A nanobody against a TfoX N-terminal domain-containing protein

The starting design was a nanobody (VHH) that sat against a TfoX N-terminal domain-containing protein from the Terrabacteria group, using all three CDRs and part of its framework. Every structure here was predicted, and the binding outcomes came from scoring those models, not from measurement.

Target sequence: MIGGPTEARFWSVAEPLLADAAVTRSTMMGLPCLRADGRFFASFDRRNTALLVKLPAARVDELVESGAAEPFAPSGRRFREWASIGSGRPDAWPALLREAFAFVAGQGSSGD

Starting nanobody: EVQLVESGGGLVQAGGSLRLSCVASGIDIEDDDLAWYRQPPGNERDWVATIIQEYASYADSVKGRFTVSRDNAKNTLYLQMNSLEPEDTATYYCWDDYHSIWGQGTLVTVSS

Folding the sequences together gives this model.
């Protein structure tokens, strides 16, 4: 099933990043996601109608503390480096998506 | 000192099975994002599988044949590889995403 308008917005925001050769569409936990050289950095969570992004743990803590994001804990145990941003803040999605890509691309240099 | 050490590689005929292990020391891997990558001869390192908590995901090329798992009591990540094909020939590396640490690699050679 094609998702609703909120999922379509996720793909619209993601489109510029898909032009990068390192970025691929994938799945995780049954959800569509983006990886950079295999490293997850973003997904659309259909259950909560939210953007999921991977960011440094301290950055996730900042966003949660400020109310800009919620923790992600699908099994009751929080994922330290994942933040959930609801569809009530879709204007925040492009910047956070780019931040997440930069984080995993900076971690994952395969060369010296 | 923090290390990841892979083992279990070797020569196997097509259609066979191998189980790779990645033993961590100096850290506790229980809640870390953990992954397997592989580097075929003369090629770049490719993502194979990821596990975070109990949630696993796989590259399309290995889905249904490979299973990633962990044993927290042994501080060990596993990759069960079944129905091996010559194109699975590679050096296999484990990766701890949270600590940004690679293992040293274990060679798997699949002969026809």

Numbering is sequential along each chain and follows no antibody scheme. In CDR1, the binder's D31, D32 and D33 formed salt bridges with target R77, R80 and K54, respectively. In CDR2, I52, Q53 and Y55 gathered around target F79, while binder S57 hydrogen-bonded to target R35. Framework Y37 and W47 met the target around R35, D37 and G38. In CDR3, W95 lay against target R39, D97 paired with target K54, and Y98 rested on target R80 and E81. This design was the first baseline, meaning the best so far, from which each variant was made and against which it was judged.

The first swap, D31S in CDR1, was predicted to diminish binding greatly. D31 had made a salt bridge with R77 and a backbone hydrogen bond to R80, both in a target loop. With serine, the nanobody could not be placed reliably. Serine keeps the backbone but drops the charge, so the missing salt bridge was the likely cause.

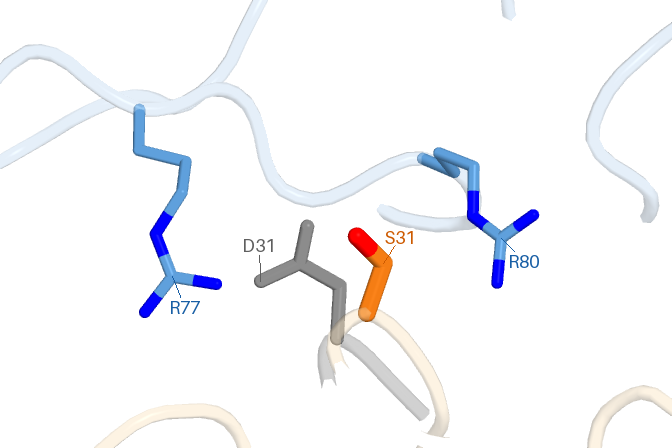
D31S beside target R77 and R80, with the old side chain in gray, the new one in orange and target residues in blue. In every panel, a dashed line is a polar contact in that particular model; the text goes by what most predictions agree on, which may be fewer bonds.

Y55H in CDR2 gave a far poorer predicted binder. The tyrosine had nestled against target M29, P74, S75 and F79, a mostly nonpolar patch, and the variant had no dependable pose. Histidine's smaller, more polar ring probably covered that patch less well.

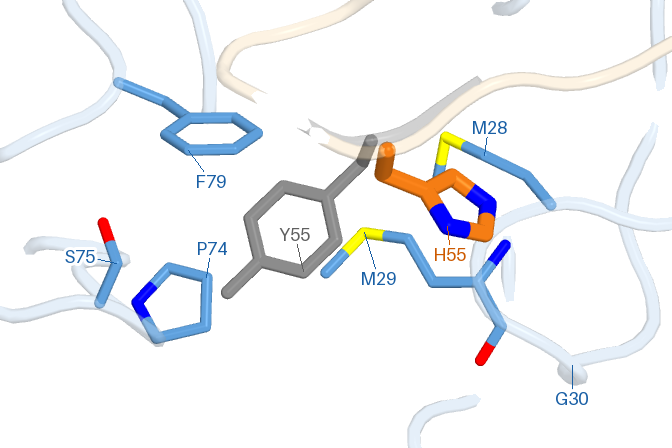
Y55H, laid onto the baseline pose, near target M29, P74, S75 and F79.

With D31E, predicted affinity fell. Glutamate kept both the salt bridge to target R77 and the backbone bond to R80, and binder T50, I52 and S57 even gained packing on target M28. The contacts did not explain the decline, though a longer, more flexible side chain may have suited the site less well.

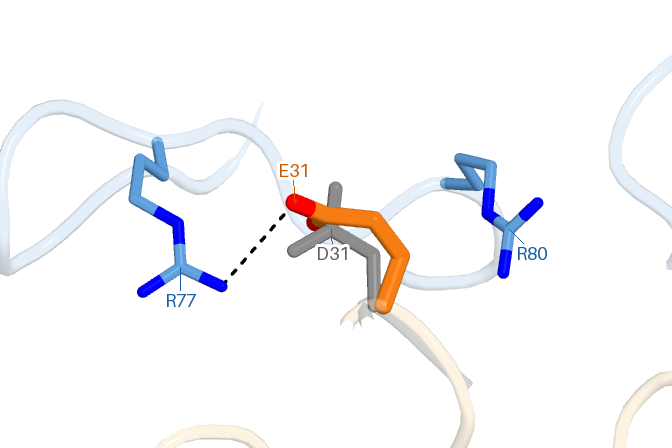
D31E with target R77 and R80.

S100N in CDR3 improved the modelled interface and became the baseline. Serine had only grazed target Q107, whereas asparagine brushed Q107, G108 and S109. Its longer amide side chain may have reached this stretch more easily, but such light contacts were thin evidence for a mechanism.

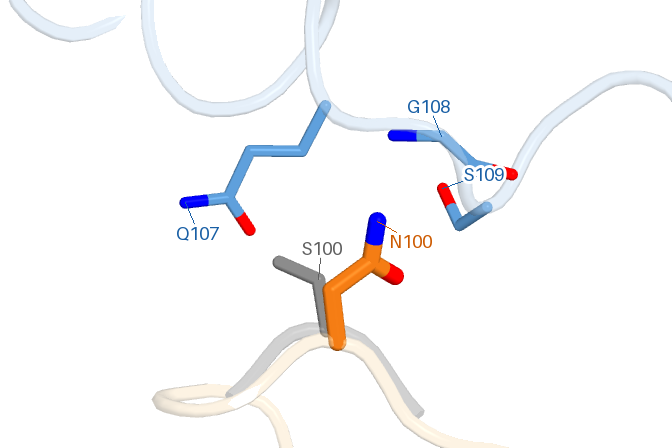
S100N with target Q107, G108 and S109.

A variant combining D31Y, D32E and S57V was far inferior by the score. The original residues had bonded with target R77, R80 and R35, and no trustworthy complex emerged after their replacement. Losing a charge, lengthening an acid and removing a hydroxyl could each have contributed.

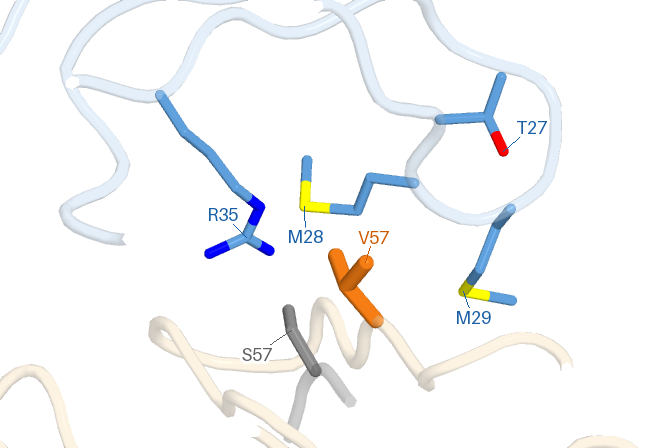
S57V with target T27, M28, M29 and R35.

When S57H was tried alone in CDR2, the modelled interface deteriorated sharply. Histidine traded the hydrogen bond to target R35 for one to the backbone of target M29 and leaned on target F40. Binder W47 and I52 gained packing, but binder Q53 lost its bond to target S75, and Y55 came off target P74 and S75. The bulkier residue seemed to shift CDR2 away from that loop.

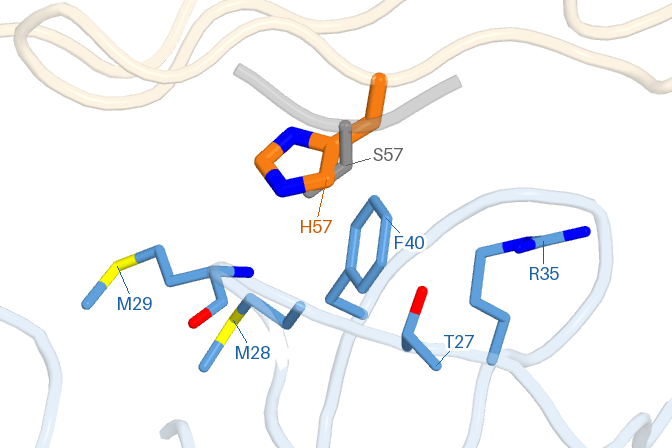
S57H with target M28, M29, R35 and F40.

T50A and Y55F in CDR2, together with W95L in CDR3, were predicted to boost binding, and all three joined S100N in the baseline. F55 kept the tyrosine's packing on target M29, P74, S75 and F79, so the hydroxyl appeared dispensable. Position 50 stayed marginal, near target R35, and L95 only skimmed target R39, where tryptophan had packed.

Meanwhile, binder N100 gained hydrogen bonds to target R39, S110 and the backbone of Q107, and binder D97 no longer sat close to the like charge of target E81. Removing the bulky tryptophan may have let CDR3 settle, but no swap was tested alone, so none could take the credit.

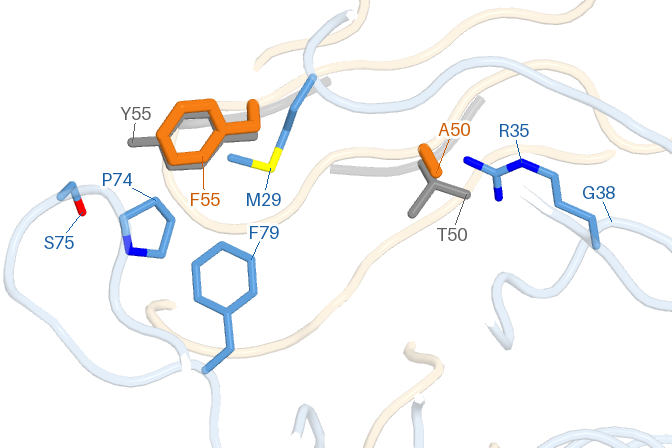
Y55F and T50A with target M29, R35, G38, P74, S75 and F79.

Predicted affinity fell steeply with F55Q. Phenylalanine had covered the target patch around M29, P74 and F79, and with glutamine the docking became uncertain. As with histidine earlier, the result suggested that this site preferred a large, mostly nonpolar ring to a polar group.

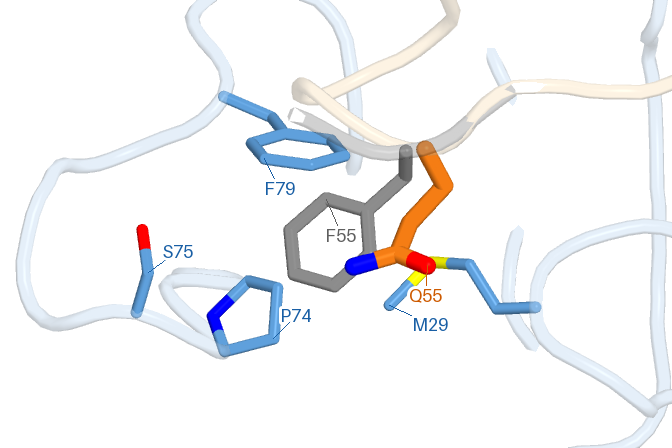
F55Q, laid onto the baseline pose, near target M29, P74, S75 and F79.

D33Y in CDR1 made a much poorer predicted binder. The aspartate had paired with K54 on a target strand, and the variant found no convincing position. Tyrosine both removed the charge and added bulk, and either could have been responsible.

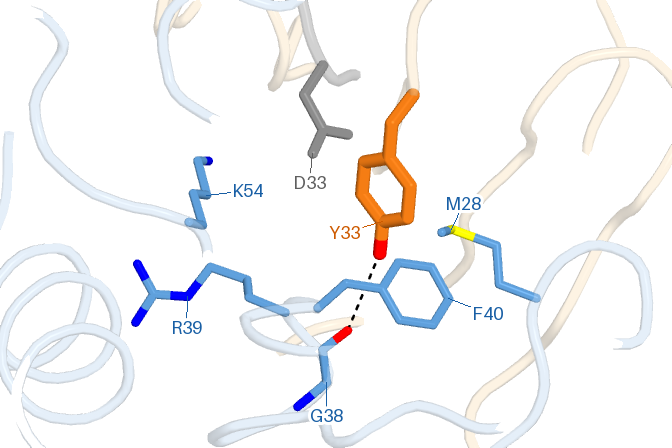
D33Y with target G38, R39, F40 and K54.

The CDR3 swap Y98E was expected to diminish binding severely. Y98 had lain against target R80 and E81, and its replacement left the complex poorly defined. Glutamate might in principle pair with that arginine, but it gave up the ring's broad surface and may have been repelled by target E81.

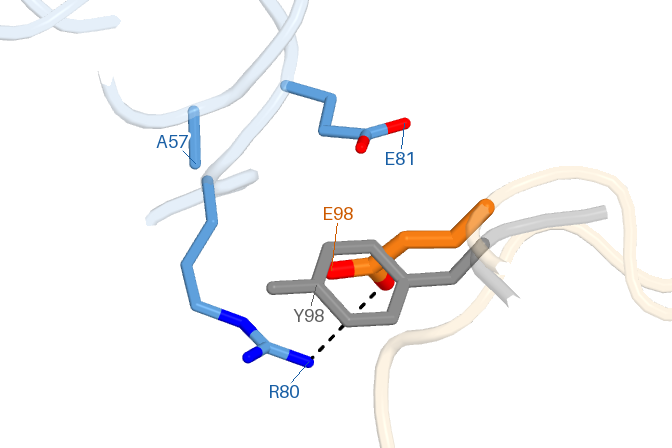
Y98E with target A57, R80 and E81.

Together, D32Y, E54K and L95W, one in each CDR, proved far inferior by the score. D32 had bridged to target R80, while E54 and L95 had only brushed target S75 and R39. No reliable pose remained. Making the binder less negative against a basic surface was a plausible cause, although the swaps could not be separated.

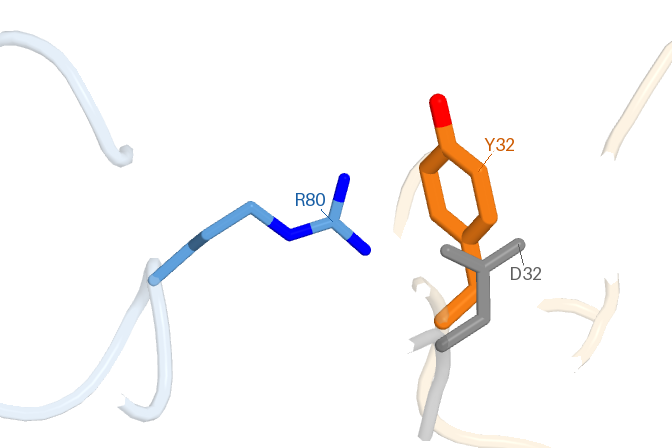
D32Y, laid onto the baseline pose, near target R80.

With L95E in CDR3, the modelled interface deteriorated badly. Glutamate turned leucine's faint contact with target R39 into a salt bridge, yet binder N100 lost its hydrogen bonds to target S110 and the Q107 backbone. The new charge pair apparently disturbed a neighboring network that was worth more.

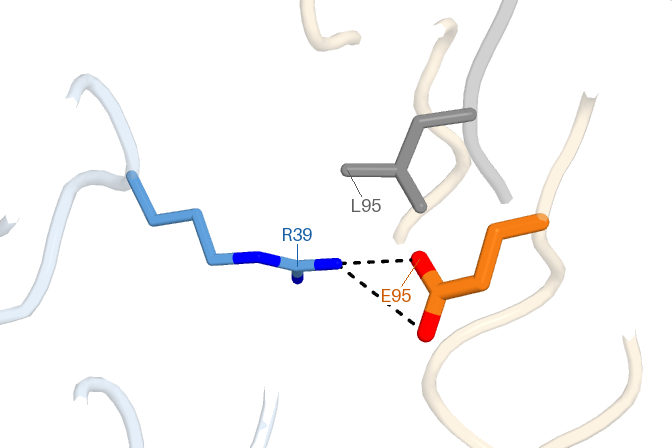
L95E with target R39.

S57N lowered predicted affinity by a wide margin. Serine had hydrogen-bonded to R35 on a target strand, and although asparagine can make such bonds too, the variant had no credible placement. Taken with S57H, this hinted that there was little room for anything larger than serine.

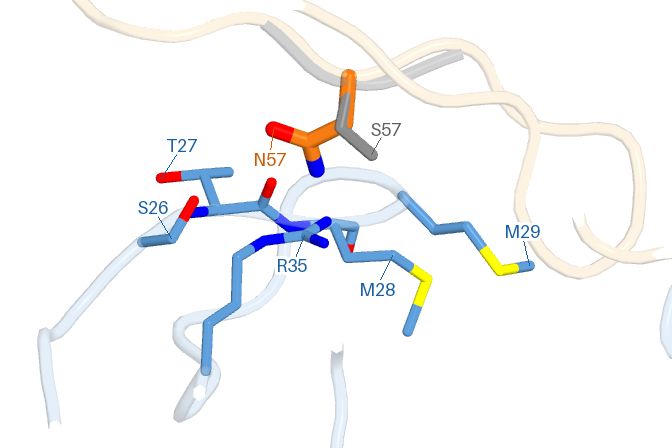
S57N, laid onto the baseline pose, near target T27, M28, M29 and R35.

The D32M variant was a far poorer predicted binder. Methionine could not reproduce this CDR1 aspartate's salt bridge with target R80, and the nanobody's position became doubtful. As a lone swap, it gave more direct evidence that the acid here mattered.

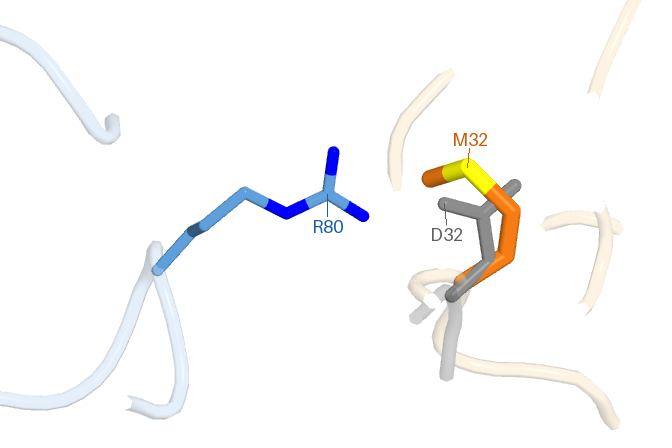
D32M, laid onto the baseline pose, near target R80.

D97F in CDR3 was predicted to diminish binding drastically. In the baseline, D97 bridged to both target R39 and K54 and made a backbone hydrogen bond to target Q107. Phenylalanine yielded no secure pose, presumably because a large neutral ring was a poor partner for those positive charges.

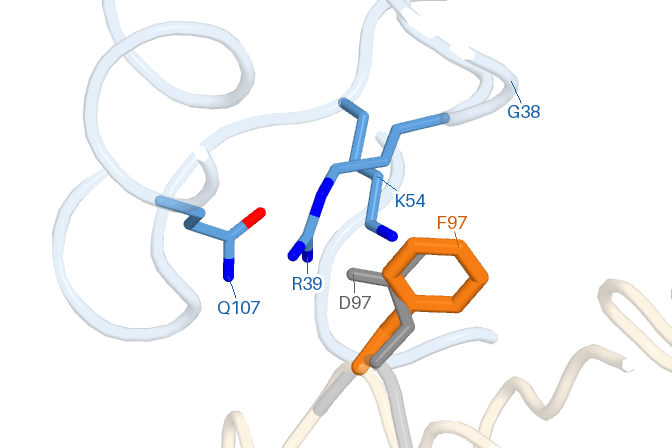
D97F with target G38, R39, K54 and Q107.

Combining D32E, A50G and D97E sent predicted affinity far down. The aspartates had engaged target R80, R39 and K54, while A50 had hardly reached target R35. Every charge was conserved, yet the model could not settle on a complex. The longer acids may have misplaced their carboxylates, or glycine may have loosened CDR2.

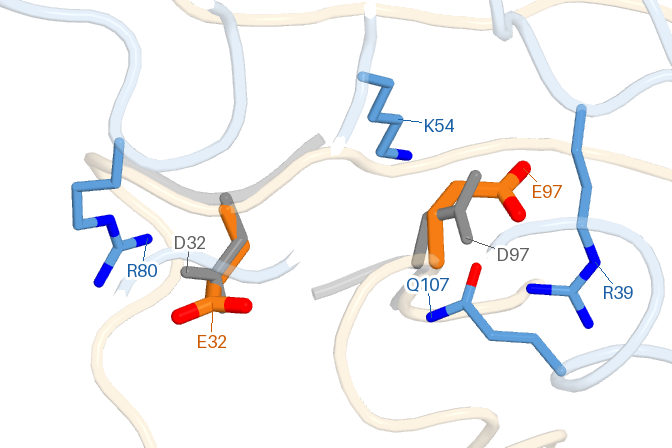
D97E and D32E, laid onto the baseline pose, near target R39, K54, R80 and Q107.

By the score, I52S in CDR2 was greatly inferior. Isoleucine had pressed against target F79, and serine left the binding mode unresolved. A small polar side chain probably could not supply the hydrophobic contact with that ring.

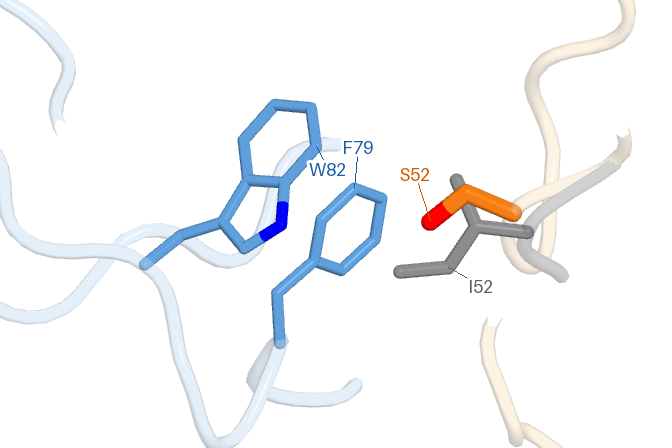
I52S, laid onto the baseline pose, near target F79 and W82.

With E30K, A50T and N100R, spread across the CDRs, the modelled interface deteriorated heavily. Position 30 went from no steady contact to grazing target R80, and T50 and binder W47 now lay on target F40. R100 exchanged the asparagine's bonds to target R39, Q107 and S110 for a salt bridge with target E81 and packing on F103. Binder Y37, S57 and D97 lost their hydrogen bonds to target D37, R35 and Q107, respectively. This looked like a broad shift in seating that could not be pinned on one swap.

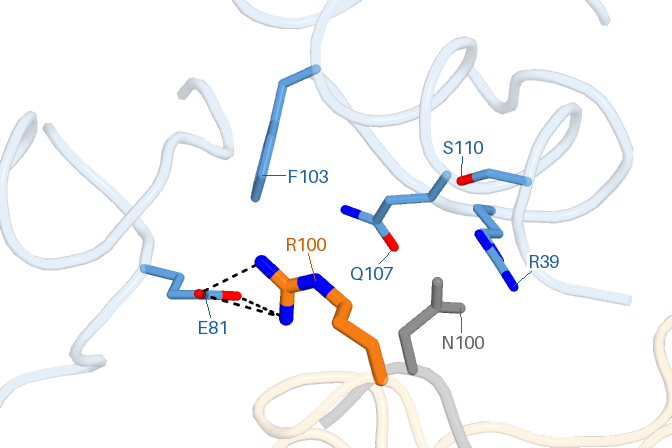
N100R with target R39, E81, F103, Q107 and S110.

D31S, S57A and Y98W together produced a much poorer predicted binder. The old residues had contacted target R77, R80, R35 and E81, and the variant could not be docked with confidence. D31S had already done similar harm alone in the starting design, so little could be concluded about the other two.

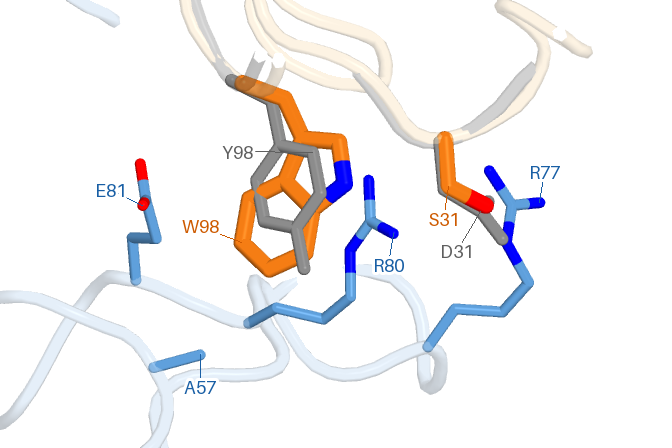
Y98W and D31S, laid onto the baseline pose, near target A57, R77, R80 and E81.

The best design overall carried T50A, Y55F, W95L and S100N. It was a far better predicted binder than the start, with a confidently modelled interface.

Final nanobody: EVQLVESGGGLVQAGGSLRLSCVASGIDIEDDDLAWYRQPPGNERDWVAAIIQEFASYADSVKGRFTVSRDNAKNTLYLQMNSLEPEDTATYYCLDDYHNIWGQGTLVTVSS

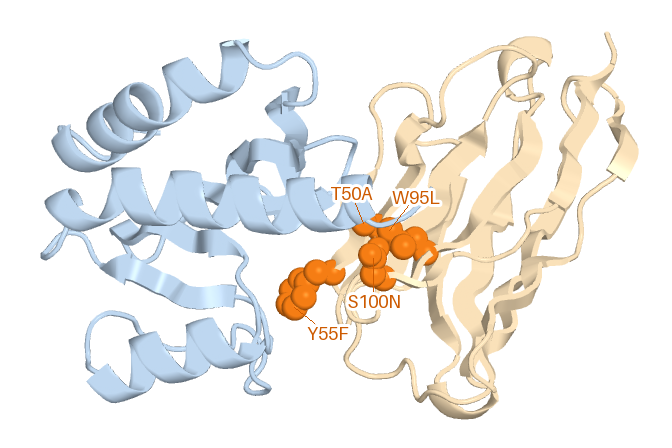
The whole final complex, with the target in pale blue, the binder in pale orange and the side chains changed from the start as orange spheres.

For this target, the predictions favored short acids facing the basic residues: binder D31 at target R77, D32 at R80, D33 at K54, and D97 at R39 and K54. They also favored hydrophobic cover for target F79 and its neighbors, supplied by binder I52 and a phenylalanine or tyrosine at 55, plus tyrosine at 98 against target R80 and E81. Serine suited binder position 57, and asparagine at 100 bonded to target R39, Q107 and S110 in the design with A50, F55 and L95. Binder Y37, W47 and Q53 also carried contacts but were never varied.

The predictions argued against neutralizing those aspartates, lengthening D31, putting polar side chains at binder 52 or 55, enlarging 57, or adding acids at 95 or 98. A new salt bridge was not enough to raise predicted affinity when established hydrogen bonds were lost along with it.